The site considered here, on an SMI1/KNR4 family protein from the Bacillus cereus group, mixes acidic side chains with aromatic rings and a methionine-bearing loop. A binder must cover the greasy parts while accommodating charges that are costly to remove from water.

Target sequence: MDNIFHKYIEDMDLEQPTSLENITVIESQLNISFPTDYISFMLESNGAEGAIGENGYLQLWSIDILIQHNEGYEVKEFAPGVTLFGSDGGNVAYGFFFKGEETQIIEIPLMGMDLDEMAVISNTFVNFLDYLYNE

Starting design, an 88-residue minibinder: PSREFDEEAREILEEAMATLEFMMEALRRAAIVQRENGDEDGARETREIFRELMEMYRELRDPEKAFQNADNDDDDDDFDDDRDRFAR

A model of the two together, with the target as the first chain:
Amino acid sequence: MDNIFHKYIEDMDLEQPTSLENITVIESQLNISFPTDYISFMLESNGAEGAIGENGYLQLWSIDILIQHNEGYEVKEFAPGVTLFGSDGGNVAYGFFFKGEETQIIEIPLMGMDLDEMAVISNTFVNFLDYLYNE
Amino acid sequence: PSREFDEEAREILEEAMATLEFMMEALRRAAIVQRENGDEDGARETREIFRELMEMYRELRDPEKAFQNADNDDDDDDFDDDRDRFAR
Repeated sequence: MDNIFHKYIEDMDLEQPTSLENITVIESQLNISFPTDYISFMLESNGAEGAIGENGYLQLWSIDILIQHNEGYEVKEFAPGVTLFGSDGGNVAYGFFFKGEETQIIEIPLMGMDLDEMAVISNTFVNFLDYLYNE
Repeated sequence: PSREFDEEAREILEEAMATLEFMMEALRRAAIVQRENGDEDGARETREIFRELMEMYRELRDPEKAFQNADNDDDDDDFDDDRDRFAR
């Protein structure tokens, strides 16, 4: 992957790309709009997993399992307005939070999920990766 | 002394919560398999159990909220549900 994401994913296992058509179907089914830089990443690799920076670990889920995972963790019940897209491989989940026309990237406990435990990380996917990289 | 007992109790609670995490993950995966096999009623029941365990997990994470049952300051005590179910 020869772009702005390259340094963040050097130590990660990548996946085959997805298509814009598939992304659009999933956006419609979730009734959300993904950030443009997240879409750009997924068009190159439909998910990723591995070390990020010196201390971070990221499981970025395939777009094809987002609906299933968000249903399985009952996100609509416990964190309305959040759509999860990954985790740290443990109990820290990462998601999009939609507030008005703004999209925030957030972290929230996967088990014990509660909006009161949510913390905002960034407003863009590339800055989310940069946050994990520099942790 | 009492500090060591407080730490031991916290460690035991953390172990109990890790067990709940394992159970919730197993239930989540089971519901997926049930739905893939066409057992929609089973999947629904399994997801209900998951939700109940998640509520318990959230209460254990914040034990002081678990002791607020008799207090009406909580937004969760809004009359919408209580009037329909508990007024009788």

All structures and binding outcomes here are computed predictions, untested by experiment. Each variant is built on, and compared with, the best design so far, called the reference. Target residues are identified as such; all others are the binder's.

## Variant 1: positions 24, 36, 51, 57

With asparagine in place of Met24, arginine in place of Glu36, tyrosine in place of Arg51 and phenylalanine in place of Tyr57, the binder is predicted to bind far worse. In the reference, Met24 on helix 1 and Tyr57 on helix 2 cover the target's Met111, while Arg51 pairs with its Glu74. Losing nonpolar cover and a salt bridge could both hurt, but the variant yields no reliable structure to check.

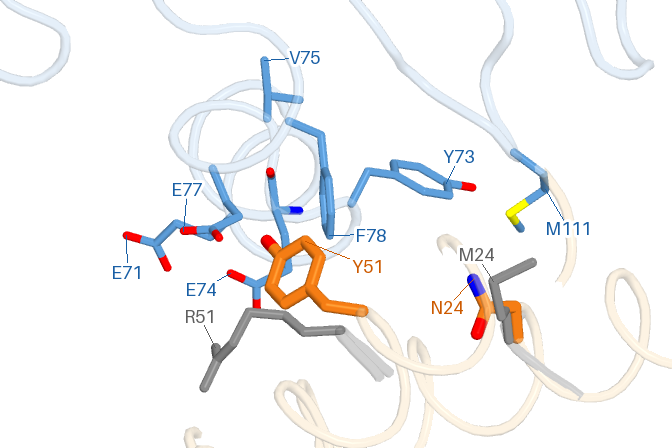
Tyrosine in place of Arg51 and asparagine in place of Met24, overlaid on the reference pose near target Glu74, Phe78 and Met111, with old side chains gray, new ones orange and target residues blue. Here and below, any dashes link polar atoms that lie close in one sampled model; some don't hold up in repeat predictions, and the text doesn't count them.

## Variant 2: positions 32, 47, 50, 58

Predicted affinity with methionine in place of Ile32, arginine in place of Phe50 and glutamate in place of both Arg47 and Arg58: severely compromised. The original arginines, on helix 2, form salt bridges with target Glu74 and Asp114, which would probably repel glutamates. The binder relocates, and Arg50 pairs with target Glu27.

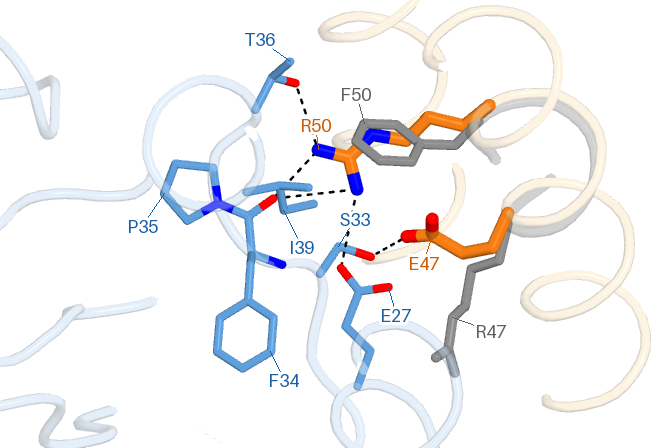
Arginine in place of Phe50 and glutamate in place of Arg47 near target Glu27, Ser33 and Thr36, with the reference overlaid on the new pose.

## Variant 3: position 21

If alanine is put in place of Glu21, the target is expected to find the binder a tighter partner. Both side chains rest against target Met111 from helix 1, so the gain may come from removing a charge beside a nonpolar group. This becomes the reference.

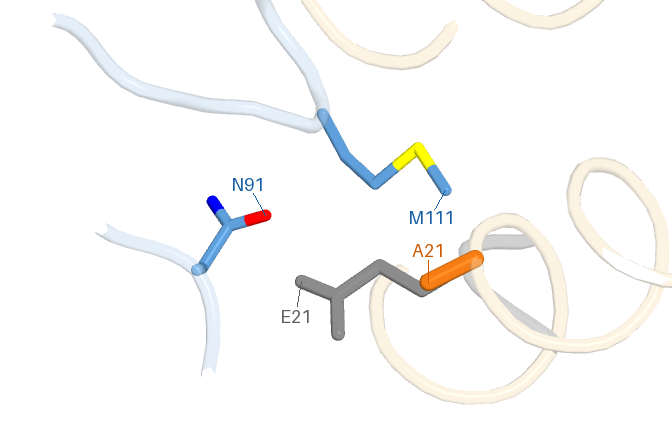
Alanine in place of Glu21, near target Asn91 and Met111.

## Variant 4: position 86

Basically, leucine in place of Phe86 leaves predicted binding about where it is. This loop position makes no lasting contact with the target in either form, and Phe86 stays.

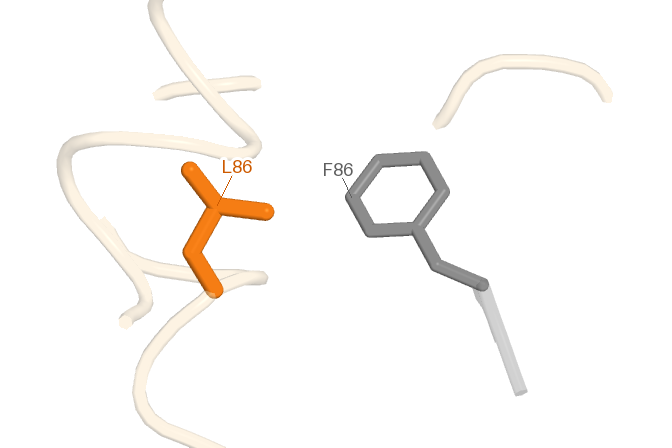
Leucine in place of Phe86, with the reference overlaid on the new pose and no target residue nearby.

## Variant 5: positions 28, 55, 58, 83

With valine in place of Arg28, tyrosine in place of Glu55, lysine in place of Arg58 and aspartate in place of Arg83, the binder is predicted to bind better. On helix 2, Glu55 sits near the like charge of target Glu77; tyrosine hydrogen-bonds to that acid and still lies against target Phe78. Lys58 keeps the salt bridge to target Asp114 and adds a hydrogen bond to the backbone of target Met113.

On helix 1, Val28 covers target Gly72 and Tyr73 without arginine's hydrogen bond, while position 83 stays outside the interface. Relieving repulsion is a plausible explanation, though no substitution is tested alone. All four join Ala21 in the new reference.

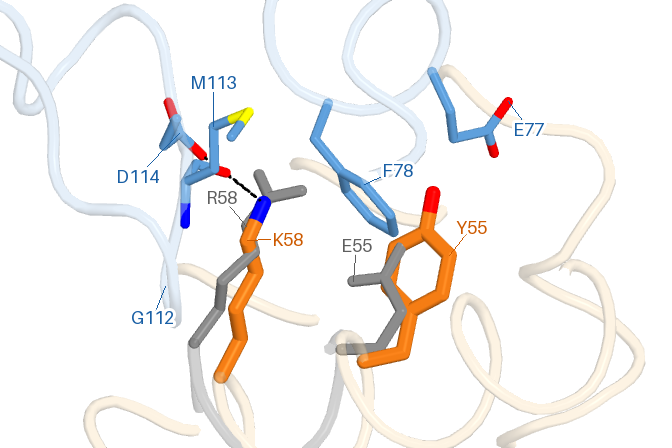
Lysine in place of Arg58 and tyrosine in place of Glu55, near target Glu77, Phe78, Met113 and Asp114.

## Variant 6: position 73

Predicted affinity with glutamate in place of Asp73: essentially unaltered. This loop residue keeps its charge and never steadily engages the target. The substitution is dropped.

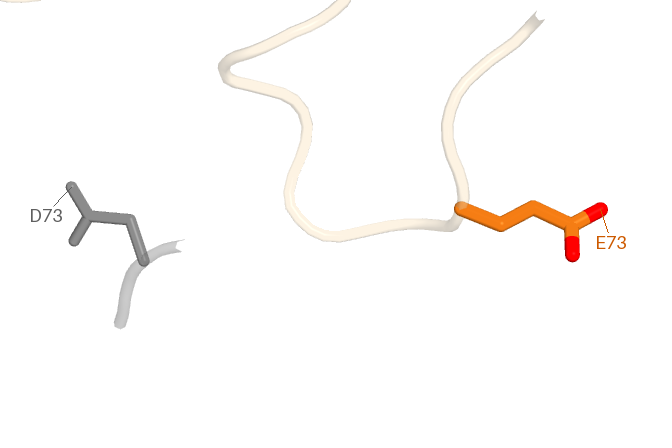
Glutamate in place of Asp73, with the reference overlaid on the new pose and no target residue nearby.

## Variant 7: position 50

If leucine is put in place of Phe50, the target is expected to find the binder a far looser partner. The ring projects from helix 2 against target Tyr73, Glu74 and Met111. Leucine only grazes target Gly72, and the binder shifts. Hydrophobicity alone seems insufficient here; the ring's size and flat face probably matter.

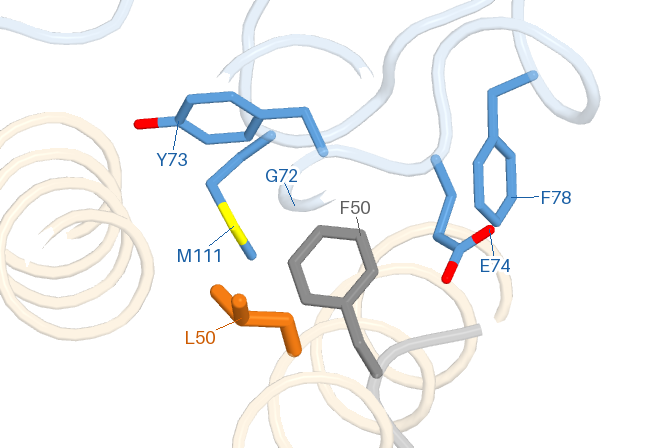
Leucine in place of Phe50, near target Gly72, Tyr73, Glu74 and Met111.

## Variant 8: positions 32, 51, 58, 73

Together, valine in place of Ile32 and glutamate in place of Arg51, Lys58 and Asp73 push predicted binding sharply downward. No dependable complex emerges. Arg51 and Lys58 normally pair with target Glu74 and Asp114, so reversing their charges likely turns attraction into repulsion.

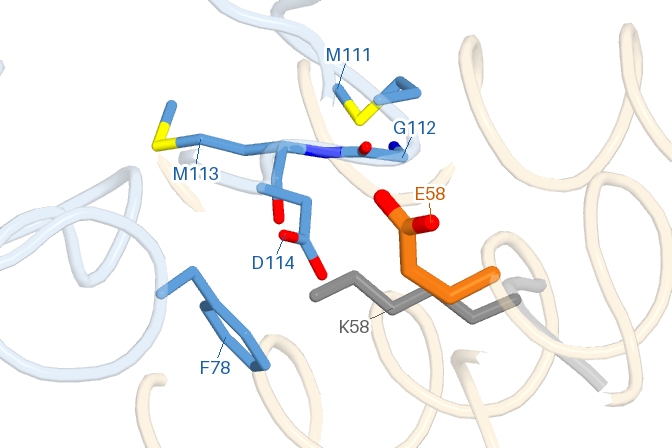
Glutamate in place of Lys58, overlaid on the reference pose near target Gly112, Met113 and Asp114.

## Variant 9: position 65

With histidine in place of Lys65, the binder is predicted to bind about equally well. The helix 3 lysine merely brushes target Asp116, so little seems lost when histidine makes no regular contact. The reference stands.

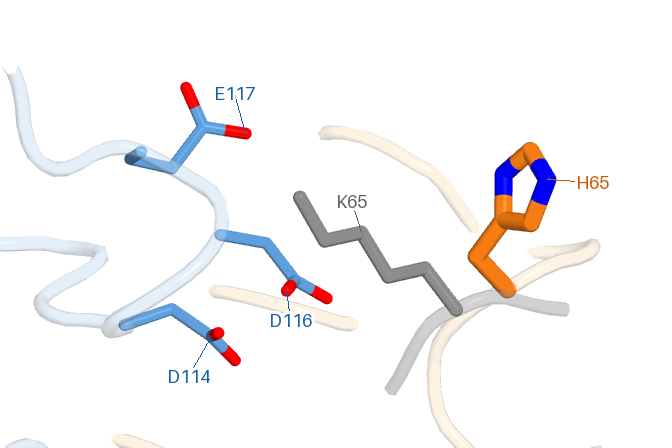
Histidine in place of Lys65, with target Asp114, Asp116 and Glu117.

## Variant 10: positions 25, 51, 61, 65

Predicted affinity with isoleucine in place of Glu25, histidine in place of Arg51, lysine in place of Arg61 and arginine in place of Lys65: compromised. Ile25 touches target Leu110 but cannot keep glutamate's hydrogen bond to target Tyr73. His51 reduces the salt bridge with target Glu74 to a hydrogen bond. Lys61 trades a backbone hydrogen bond at target Gly112 for a salt bridge with target Glu117, apparently too little compensation.

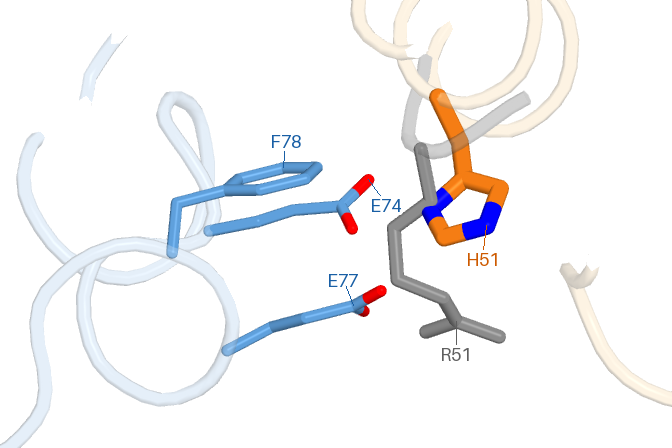
Histidine in place of Arg51, near target Glu74, Glu77 and Phe78.

## Variant 11: positions 54, 57, 80, 83

Given glutamine in place of Met54, phenylalanine in place of Tyr57, lysine in place of Asp80 and leucine in place of Asp83, the binder is expected to be a looser partner. Met54, on helix 2, nestles against target Phe78, Met111 and Gly112. Glutamine keeps the first contact and hydrogen-bonds to the target's loop backbone, while Phe57 loses touch with target Gly112. Glu25 and Phe50 also lose contacts, which may outweigh the new bonds. Positions 80 and 83 remain outside the interface.

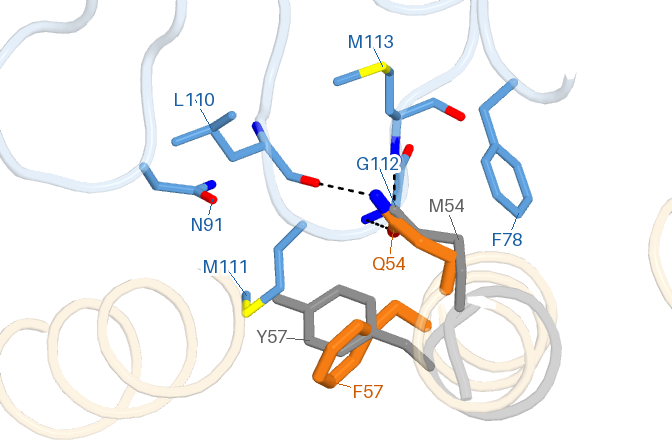
Glutamine in place of Met54 and phenylalanine in place of Tyr57, near target Phe78 and Leu110 through Met113.

## Variant 12: positions 32, 47, 65, 73

Basically, arginine in place of Ile32, isoleucine in place of Arg47, glutamate in place of Lys65 and alanine in place of Asp73 push predicted binding steeply downward. Arg32 still meets target Gln68, and Ile47 still touches target Glu74 but cannot balance its charge. Arg35 also loses its salt bridge to target Glu71. Poorer pairing with these acids may be responsible, although Arg51 gains a bridge to target Glu77.

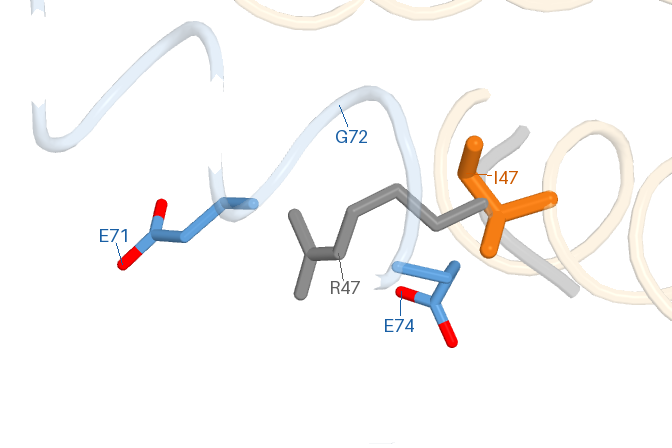
Isoleucine in place of Arg47, near target Glu71, Gly72 and Glu74.

## Variant 13: positions 25, 35, 54, 57

With threonine in place of Glu25, alanine in place of Arg35, glutamine in place of Met54 and phenylalanine in place of Tyr57, the binder is predicted to bind about equally well. Helix 1 gives up its bonds to target Tyr73 and Glu71. Unlike in variant 11, Gln54 and Phe57 preserve their predecessors' packing partners, and glutamine again bonds to the target's backbone. The pair thus seems tolerable in some settings. Nothing is carried forward.

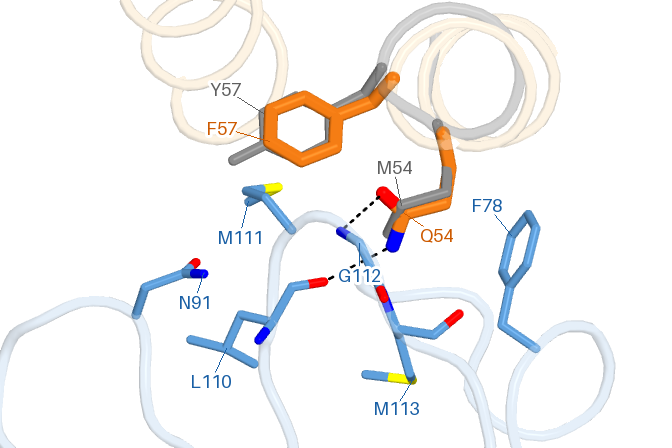
Glutamine in place of Met54 and phenylalanine in place of Tyr57, near target Phe78, Met111 and Gly112.

## Variant 14: positions 28, 32, 47, 50

Predicted affinity with leucine in place of both Val28 and Phe50, arginine in place of Ile32 and glycine in place of Arg47: severely compromised. The binder cannot be placed with confidence. Leu50 might suffice to explain this, given variant 7, but glycine also removes a salt bridge to target Glu74 and may destabilize helix 2.

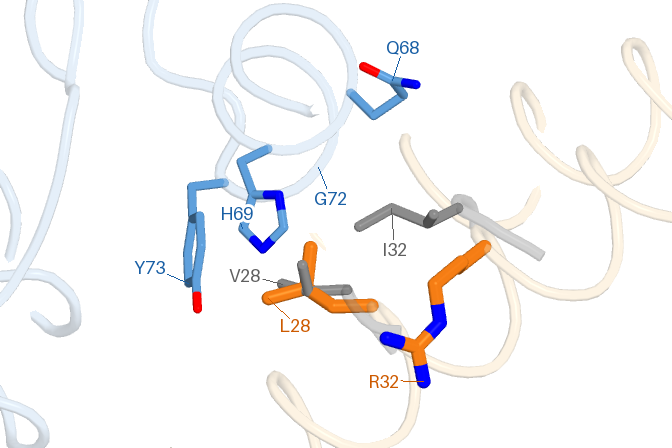
Leucine in place of Val28 and arginine in place of Ile32, overlaid on the reference pose near target Gln68, His69 and Tyr73.

## Variant 15: position 80

If lysine is put in place of Asp80, the target is expected to find the binder a largely unchanged partner. Neither residue engages the target consistently from helix 4, suggesting that this substitution contributes little to variant 11's decline. Asp80 stays.

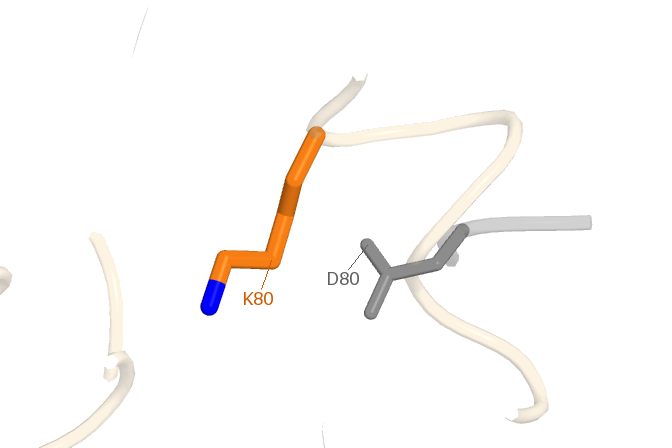
Lysine in place of Asp80, with the reference overlaid on the new pose and no target residue nearby.

## Variant 16: positions 32, 55, 57, 58

Together, valine in place of Ile32, glutamine in place of Tyr55, threonine in place of Tyr57 and glycine in place of Lys58 push predicted binding far downward. Helix 2 loses the rings covering target Phe78 and Met111, plus the charge paired with target Asp114. These losses probably combine, though no trustworthy structure shows how.

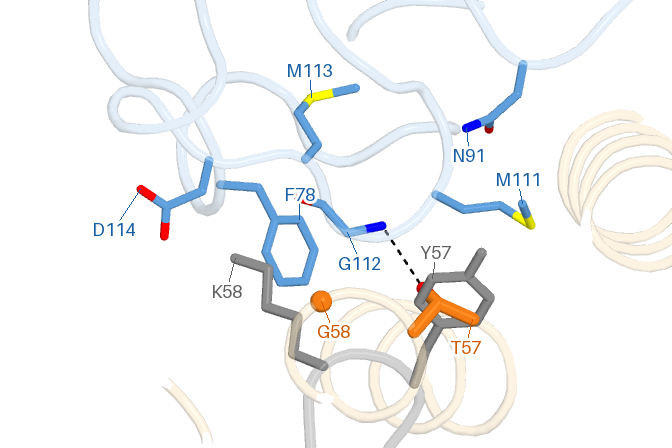
Threonine in place of Tyr57 and glycine in place of Lys58, overlaid on the reference pose near target Met111, Gly112 and Asp114.

## Variant 17: position 35

With lysine in place of Arg35, the binder is predicted to bind about equally well. Either base reaches from helix 1 to form a salt bridge with target Glu71, and arginine is retained.

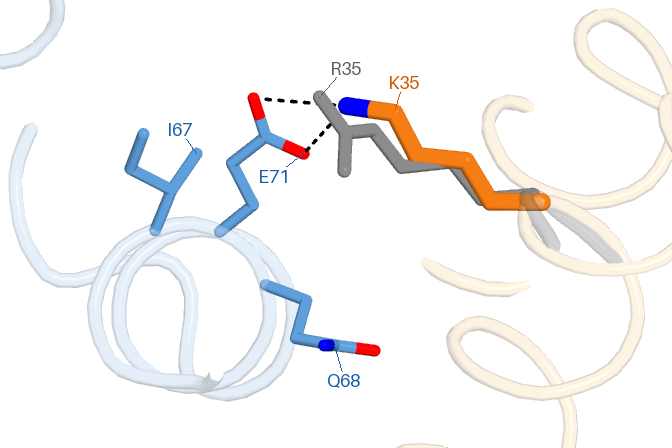
Lysine in place of Arg35, near target Ile67, Gln68 and Glu71.

## What the predictions favor

The best design overall is variant 5, which carries Ala21, Val28, Tyr55, Lys58 and Asp83. Its interface is confidently modelled, and it is predicted to bind better than the start.

Final sequence: PSREFDEEAREILEEAMATLAFMMEALVRAAIVQRENGDEDGARETREIFRELMYMYKELRDPEKAFQNADNDDDDDDFDDDDDRFAR

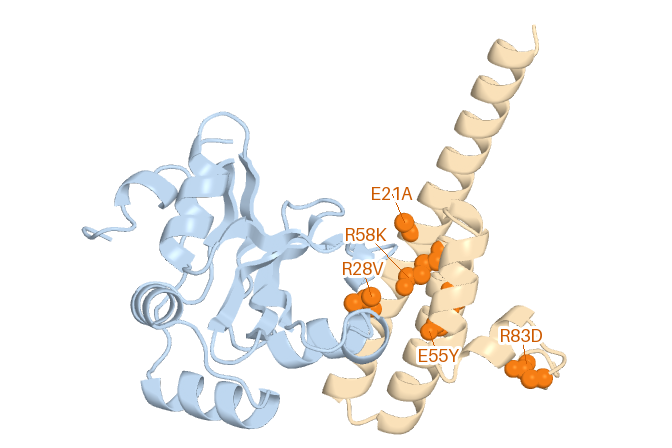
The final complex, with the target pale blue, the binder pale orange and side chains that differ from the start as orange spheres.

The predictions favor a nonpolar center bordered by positive charge. Phe50, against target Tyr73 and Met111, has the clearest individual support, along with small, uncharged alanine at position 21. Met24, Val28, Ile32, Met54 and Tyr57 extend the packing, although glutamine at 54 and phenylalanine at 57 can be tolerated.

Grouped substitutions point to basic residues at 47 and 51 for target Glu74, another at 58 for target Asp114, and a neutral, hydrogen-bonding ring at 55 for target Glu77 and Phe78. The single substitutions tried at 35, 65, 73, 80 and 86 make little difference. The predictions argue against leucine at 50, against trimming away helix 2's large side chains, and against setting acids opposite the target's own.